# Mutating a minibinder against a DUF2262 protein

The target is a DUF2262 domain-containing protein from an Acidobacteriota bacterium.

Target sequence: MTRTTLKDKIYGQMFWEEWDEGEAYWYAPMEGDGGERFELLIRADSALDFLMVAATHSTYKRLLENIKSICDETVREVLENSRSLFKKKRQRDSAAETINKNLQLFSIKIYQDLSAEINFAGRDEEDAEEVFYALIDADGNLTEAGLSEL

Starting binder: SAAAQRARARELWRRFKPIFRAVMRRLRRRADDDDDEETRRLAREARQILSAHYIQLLLVELSDDDDDDDDARREFLRVMRELLEQLERLARRV

Backbone model:
């Protein structure tokens, strides 16, 4: 049937998607500068709240400008939480570098308060049901990082 | 060989995942009934074991194929087995 859509100056063609439990998003398939594909999801209570899309433009641009730094911080935070297994800082730094080189942006979700969730997945991982996630507050600070199931 | 080590790591991961999911399902049910600090502590412990186990898997998968990385892959596999045992012990407590 006909999908509710929106054409956005920054995101291009977006699609209104309603998920379980009343959760709904404006969705856009996105492409990064290197050709990598990822999903953009913008949380909104209703498709009539299309002004929310434009309200995210500044946040989105800041997130992309810092995406590599965010990925590095995310991996390092996860490794720090595993410090009992990687006792030496040099070992954690080496692991972080190896992992960072092989992650790619998978999705960006921006909430109504302009906080965000960013997910990174392995480039060649056959069972990529797991992601490194980062929660970023409205000011751009990393507030939580970890591994989760998709 | 590196291929064999990667296959072993994938096998350990296949065994790990269903146990982890069962643990988290049981902890979620306990939290629904009576959300207490012990349940939250056990959930944090389980997630830390998951993170450590998955990191070792990635390091085995992402290592170079050359013989210089063979010792590192062996150590990552040893840690994965230990973490699987830790998860199994946690599962018995839940």
């Amino acid at each position: 049937m006909t999908r509710t859509t929106l054409k956005d100056k920054i995101y291009g063609q977006m699609f209104w998607e309603e998920w379980d439990e009343g959760e709904a998003y404006w969705y856009a398939p996105m492409e990064g500068d290197g050709g990598e594909r990822f999903e953009l999801l913008i949380r909104a209570d209703s498709a009539l709240d299309f002004l929310m899309v434009a309200a995210t433009h500044s946040t989105y641009k800041r997130l992309l400008e810092n995406i590599k730094s965010i990925c590095d911080e995310t991996v390092r935070e996860v490794l720090e939480n595993s410090r009992s297994l990687f006792k030496k800082k040099r070992q954690r730094d080496s692991a972080a570098e190896t992992i960072n080189k092989n992650l790619q942006l998978f999705s960006i979700k921006i909430y109504q308060d302009l906080s965000a969730e960013i997910n990174f997945a392995g480039r060649d991982e056959e069972d990529a049901e797991e992601v490194f996630y980062a929660l970023i507050d409205a000011d751009g600070n990393l507030t939580e990082a970890g591994l989760s199931e998709l | 060989s590196a291929a064999a080590q990667r296959a072993r790591a994938r096998e350990l991961w296949r065994r790990f995942k269903p146990i982890f999911r069962a643990v988290m399902r049981r902890l979620r049910r306990r939290a629904d009934d009576d959300d207490d600090e012990e349940t939250r502590r056990l959930a944090r412990e389980a997630r830390q074991i998951l993170s450590a186990h998955y990191i070792q898997l990635l390091l085995v998968e992402l290592s170079d194929d050359d013989d210089d990385d063979d010792d590192a892959r062996r150590e990552f596999l040893r840690v994965m087995r230990e973490l699987l045992e830790q998860l199994e012990r946690l599962a018995r407590r839940v």

All structures and binding outcomes here come from computation, and none has been measured.

## Design 1: L50F

With L50F, the modelled interaction gets much stronger. Leu50, in the binder's second helix, had no steady contact, whereas phenylalanine reaches the target's strand residues Glu130, Leu147, Ser148 and Glu149. The broad ring probably covers surface that leucine left bare. Nearby, binder Ile55 gains contact with target Leu85 and Leu147, and binder Leu58 with target Ile99.

This becomes the baseline, which is replaced only when a design beats it.

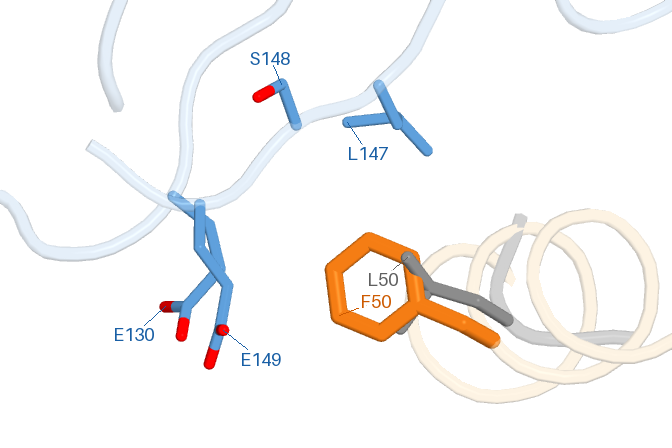
L50F beside target Glu130, Leu147, Ser148 and Glu149, with the old side chain gray, the new one orange and target residues blue. These views use one predicted model apiece and draw its polar contacts as dashes; some don't hold up in repeat predictions, and the text doesn't count them.

## Design 2: F50H/S51T/I55F

F50H/S51T/I55F scores far below the baseline. Of the target residues Phe50 covered, the smaller, more polar histidine keeps only Leu147, which binder Thr51 also meets. Binder Phe55 trades target Leu85 and Leu147 for Val78, Phe86, Ile99 and Phe132. Lost strand coverage or crowding could be responsible, but the mutations cannot be judged separately.

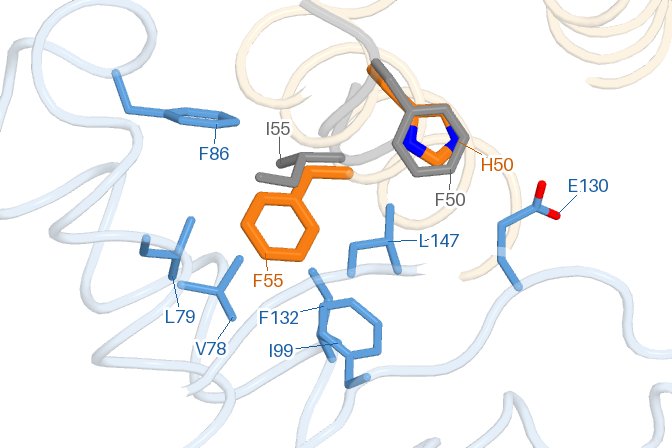
I55F and F50H with target Val78, Phe86, Phe132 and Leu147.

## Design 3: F20Y

F20Y leaves the score essentially unchanged. Phe20, in the binder's first helix, only grazes target Glu149, and tyrosine rests against it more fully. The added hydroxyl brings no evident benefit, so phenylalanine stays.

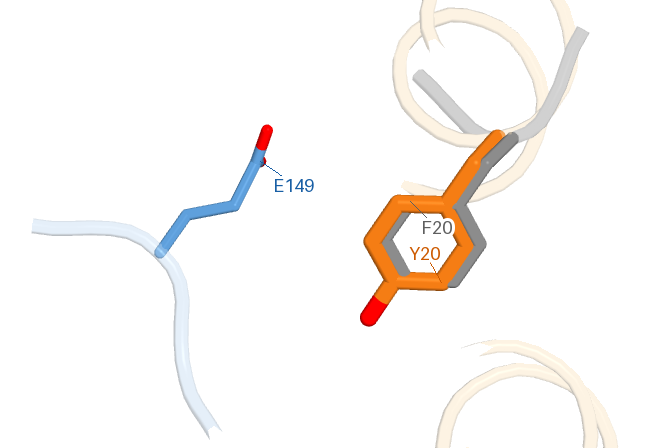
F20Y next to target Glu149.

## Design 4: W13H

The predicted effect of W13H is negative. Trp13, in the binder's first helix, lies against target Glu130, and histidine replaces that packing with a hydrogen bond. Binder Leu62 also loses target Ile99. A hydrogen bond that competes with water may be poor compensation for a large ring.

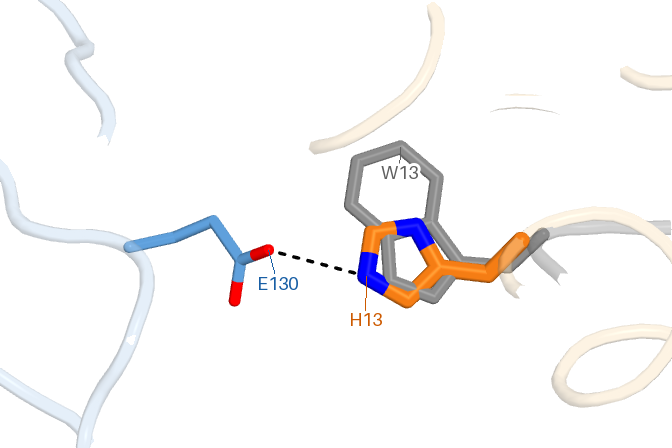
W13H next to target Glu130.

## Design 5: L58F

L58F is expected to be a weaker binder. Leu58, on the binder's second helix, sits against target Ile99 and Phe132. Phenylalanine keeps Ile99 and reaches Asn102, Leu103 and Gly122, but leaves Phe132. The rigid ring seems to fit worse, even though it touches more of the target.

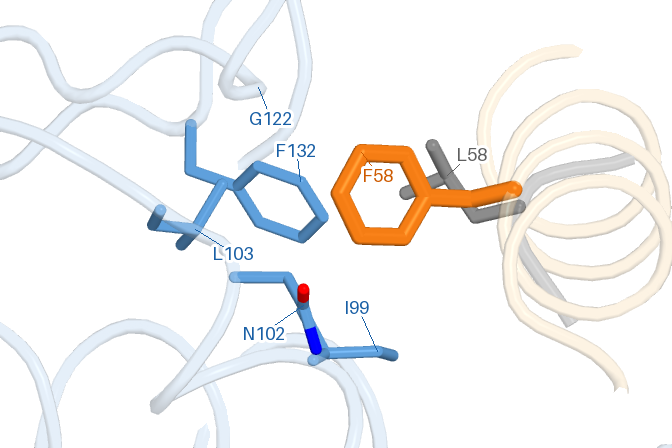
L58F among target Ile99, Asn102, Leu103, Gly122 and Phe132.

## Design 6: L59Q

L59Q makes the modelled interaction much weaker. Binder Leu59 nestles among target Phe86, Ala95 and Ile99, and glutamine retains only Phe86. Binder residues 50, 55 and 58 shed contacts too. This nonpolar patch probably offers an amide little in return for giving up water.

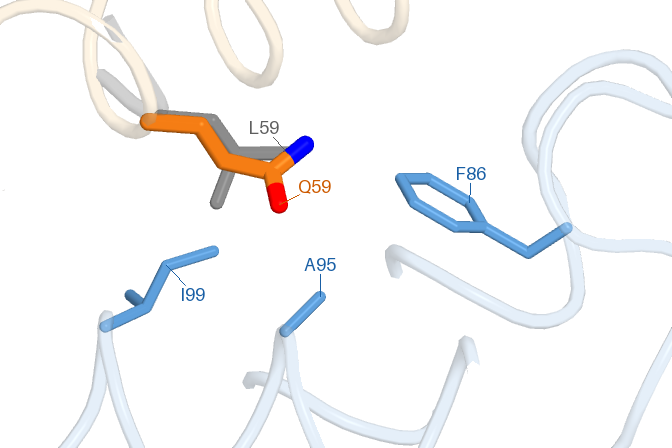
L59Q with target Phe86, Ala95 and Ile99.

## Design 7: R21H/Q56W/V79I

R21H/Q56W/V79I is far inferior by the score. In the binder's first helix, Arg21's salt bridge to target Glu149 becomes a hydrogen bond from histidine. Binder Trp56 presses on target Leu85 and Phe86, where glutamine only brushed Leu85, and binder position 79 loses its faint touch on that leucine. The missing charge and the added bulk are both plausible causes.

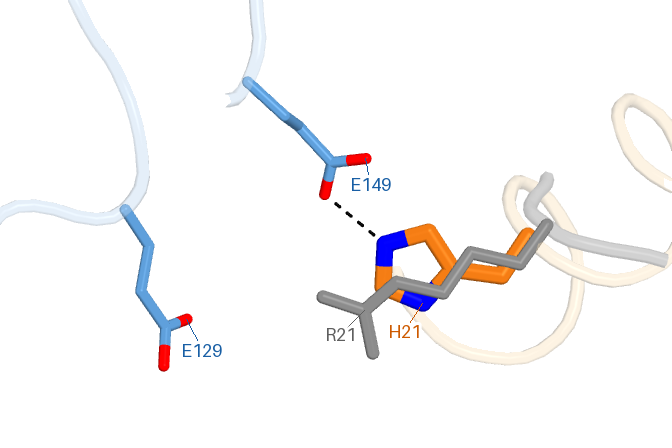
R21H near target Glu129 and Glu149.

## Design 8: S51G

S51G has a strongly negative predicted effect. Binder Ser51 only skims target Ser82 and Leu147, and glycine still skims Leu147, so direct contacts explain little. Glycine may loosen the second helix, which would fit binder Ile55 losing target Leu85 and binder Leu58 losing target Ile99.

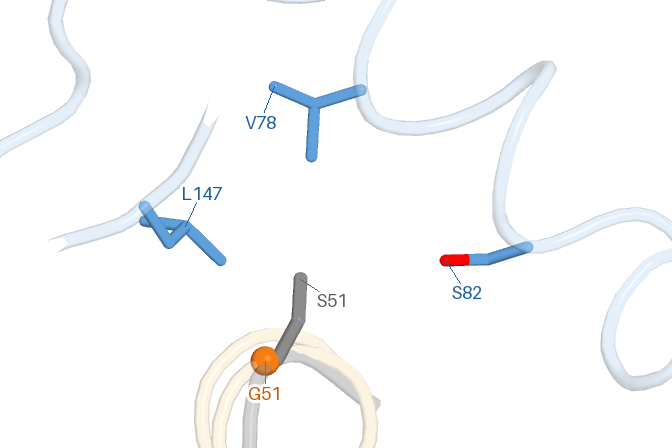
S51G near target Val78, Ser82 and Leu147.

## Design 9: K17L

K17L scores below the baseline. Lys17, on the binder's first helix, forms a salt bridge with Glu129 in a target loop. Leucine cannot, and makes only glancing contact with target Glu130 and Glu149. This acidic surface appears to favor a positive charge.

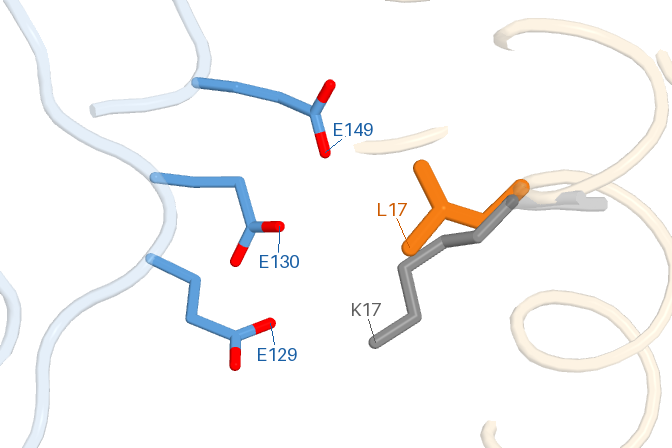
K17L facing target Glu129, Glu130 and Glu149.

## Design 10: L62I

With L62I, the binder is expected to be much weaker. Both side chains meet Thr98, Ile99 and Asn102 on a target helix, so the contacts do not explain the drop. Isoleucine branches closer to the backbone, which may suit the binder's second helix or the local fit less well.

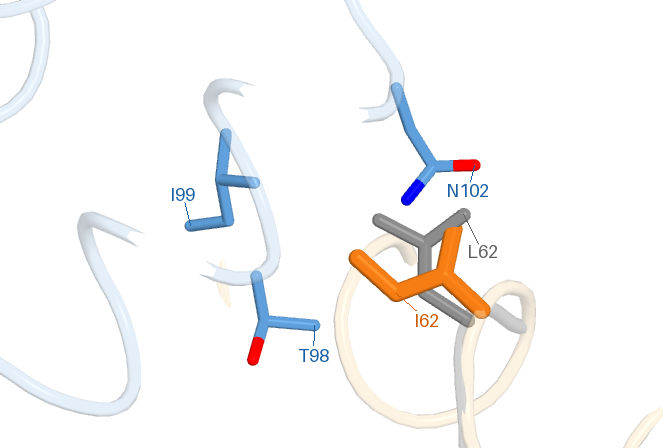
L62I against target Thr98, Ile99 and Asn102.

## Design 11: F20A

F20A is inferior by the score. Alanine gives up the light touch on target Glu149, and binder Phe50 loses target Glu130, Leu147 and Ser148. Since tyrosine was tolerated, a ring at position 20 may serve mainly to hold Phe50 in place.

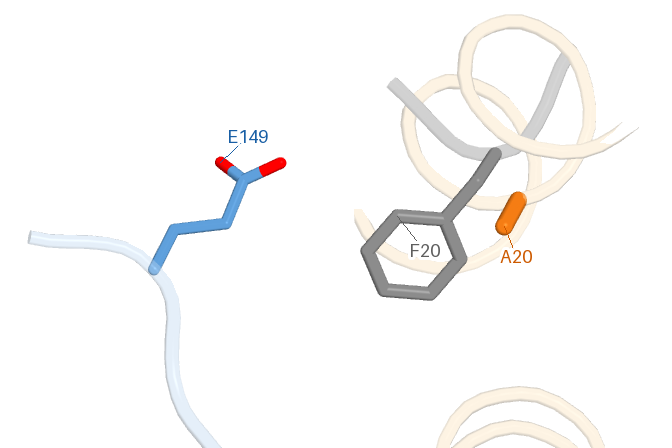
F20A near target Glu149.

## Design 12: R21E/F50Y/I55M

R21E/F50Y/I55M scores far below the baseline. The complex has no reliable predicted arrangement, so new contacts cannot be read. Glutamate might repel target Glu149, the former partner of binder Arg21, but the ring on the target's strands and the isoleucine against target Leu79, Leu85 and Leu147 change as well.

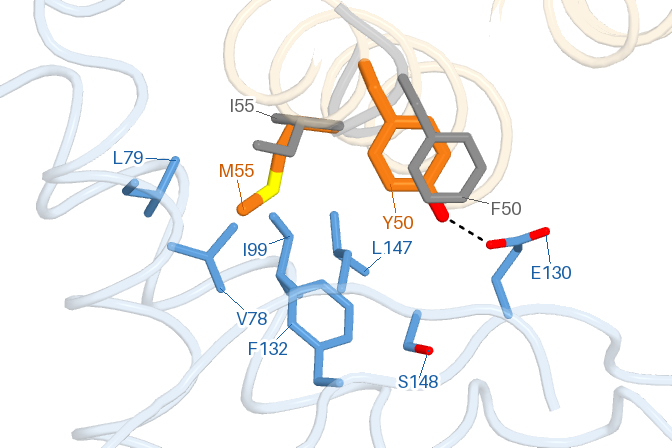
I55M and F50Y with target Val78, Leu79, Glu130 and Leu147.

## Design 13: F50N/Y54L/L62K

The predicted effect of F50N/Y54L/L62K is strongly negative, and the binder's placement is too uncertain to interpret. The binder loses both rings that lay on target Glu130 and Leu147, and gains a charge where Leu62 met target Ile99. Any of these changes could contribute.

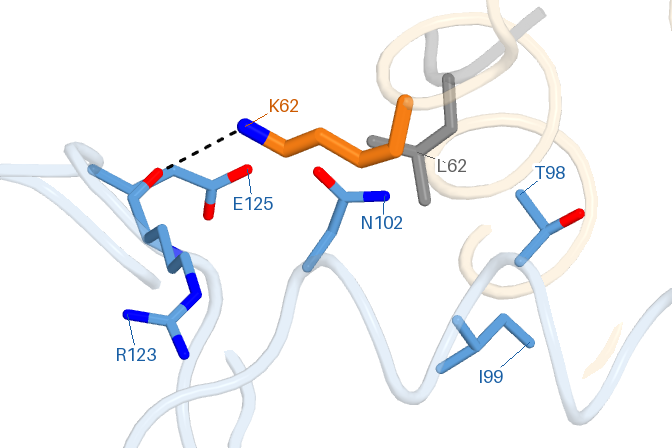
L62K near target Thr98, Ile99, Asn102, Arg123 and Glu125.

## Design 14: A52W

Under A52W, the modelled interaction gets much weaker. Binder Ala52 sits against Leu85 on a target helix. Tryptophan keeps that contact and adds packing and a hydrogen bond with target Ser82, but binder Ile55 and Leu58 lose target Leu85 and Ile99, respectively. The large ring may wedge the helices apart.

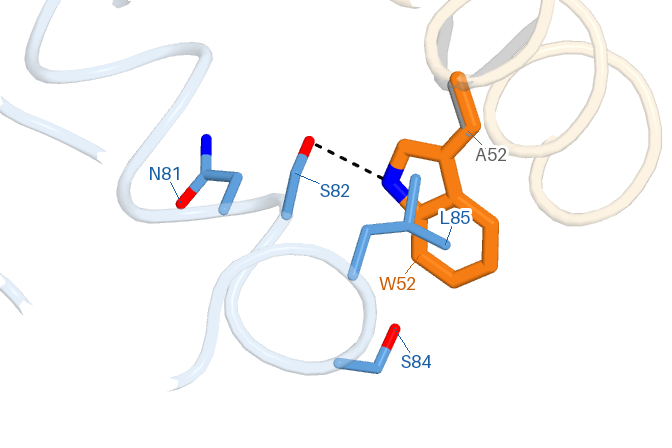
A52W beside target Asn81, Ser82, Ser84 and Leu85.

## Design 15: R21Y

R21Y is expected to be a far weaker binder. Tyrosine still leans on target Glu149 and hydrogen-bonds to Glu130, but the salt bridge is gone. Binder Phe50 also loses target Ser148 and Glu149. Arginine probably matters for both its charge and its fit beside Phe50.

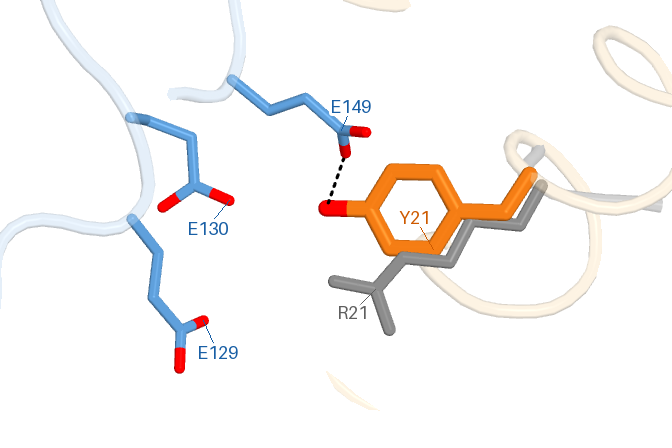
R21Y facing target Glu129, Glu130 and Glu149.

## Design 16: W13F/K17R/Q56I

W13F/K17R/Q56I scores about level with the baseline and is not kept. Binder Phe13 still covers target Glu130, binder Arg17 forms salt bridges with target Glu129 and Glu130, and binder Ile56 settles on target Leu85. Some second-helix contacts with target Ile99 and Leu147 disappear. Preserving the ring and the charge may be enough, though gains and losses could also cancel.

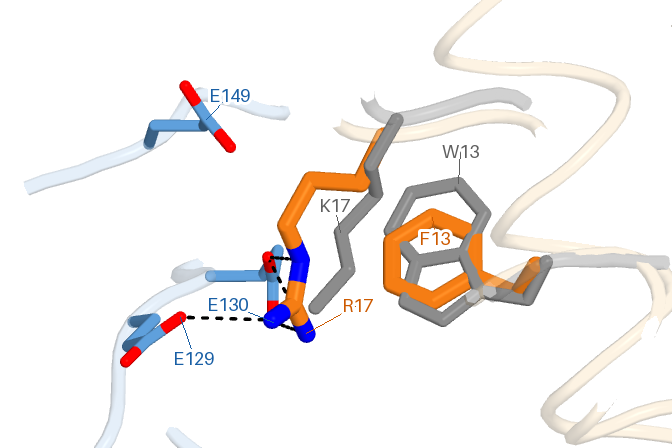
K17R and W13F with target Glu129, Glu130 and Glu149.

## Design 17: Q56Y

Q56Y weakens the modelled interaction. Where binder Gln56 brushed target Leu85, tyrosine lies against it and hydrogen-bonds to its backbone. Meanwhile, binder Ile55 loses that leucine, and binder Leu58 and Leu62 lose target Ile99. A bulky ring here may shift the second helix unfavorably.

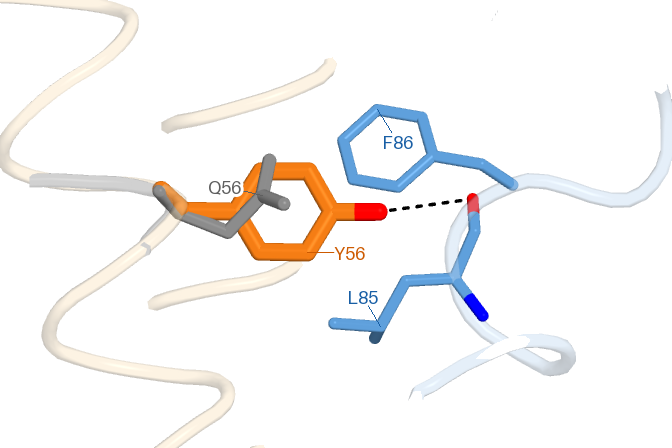
Q56Y beside target Leu85 and Phe86.

## Design 18: Q56A/V79A/E85G

Q56A/V79A/E85G is superior by the score and becomes the baseline. The binder's Ala56 and third-helix Ala79 touch target Leu85 as lightly as their predecessors did, and binder position 85 has no steady contact before or after. The gains lie elsewhere: binder Ile55 reaches target Val78, and binder Phe76 meets target Phe86. Smaller side chains may let the surfaces settle together, but no single mutation can take the credit.

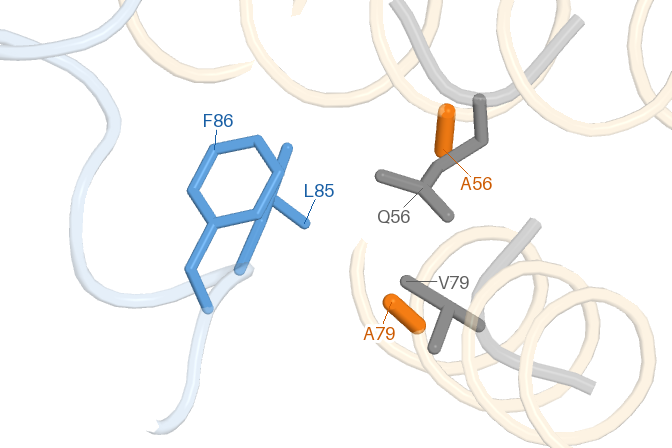
Q56A and V79A near target Leu85 and Phe86.

## The resulting binder

The best design overall carries L50F/Q56A/V79A/E85G. It scores far above the starting binder, and its interface is predicted with confidence.

Final sequence: SAAAQRARARELWRRFKPIFRAVMRRLRRRADDDDDEETRRLAREARQIFSAHYIALLLVELSDDDDDDDDARREFLRAMRELLGQLERLARRV

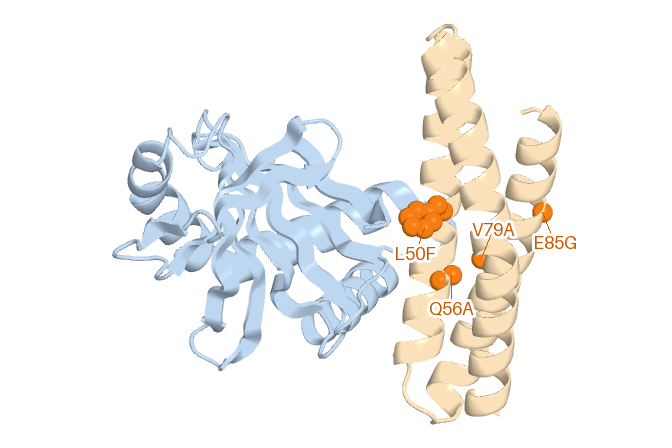
The final complex, with the target pale blue, the binder pale orange and the side chains changed from the start as orange spheres.

## What this target wants

The predictions favor a hydrophobic second helix. Binder Phe50 and Tyr54 cover the target's strands around Glu130 and Leu147, while binder Ile55 meets target Val78, Leu79, Leu85 and Leu147. Leucines at binder positions 58, 59 and 62 suit the surface around target Phe86, Ile99 and Phe132.

On the first helix, they favor positive charges at 17 and 21, facing target Glu129 and Glu149, with a large ring at 13 and an aromatic at 20. The final binder's third helix adds Phe76 against target Phe86 and a salt bridge from Glu75 to target Lys87.

Near target Leu85, small side chains look preferable: alanine at binder position 52 and, less certainly, at 56 and 79. The predictions argue against large rings at 52, 56 and 58, glycine at 51, a polar residue at 59, isoleucine at 62, and removing either first-helix salt bridge.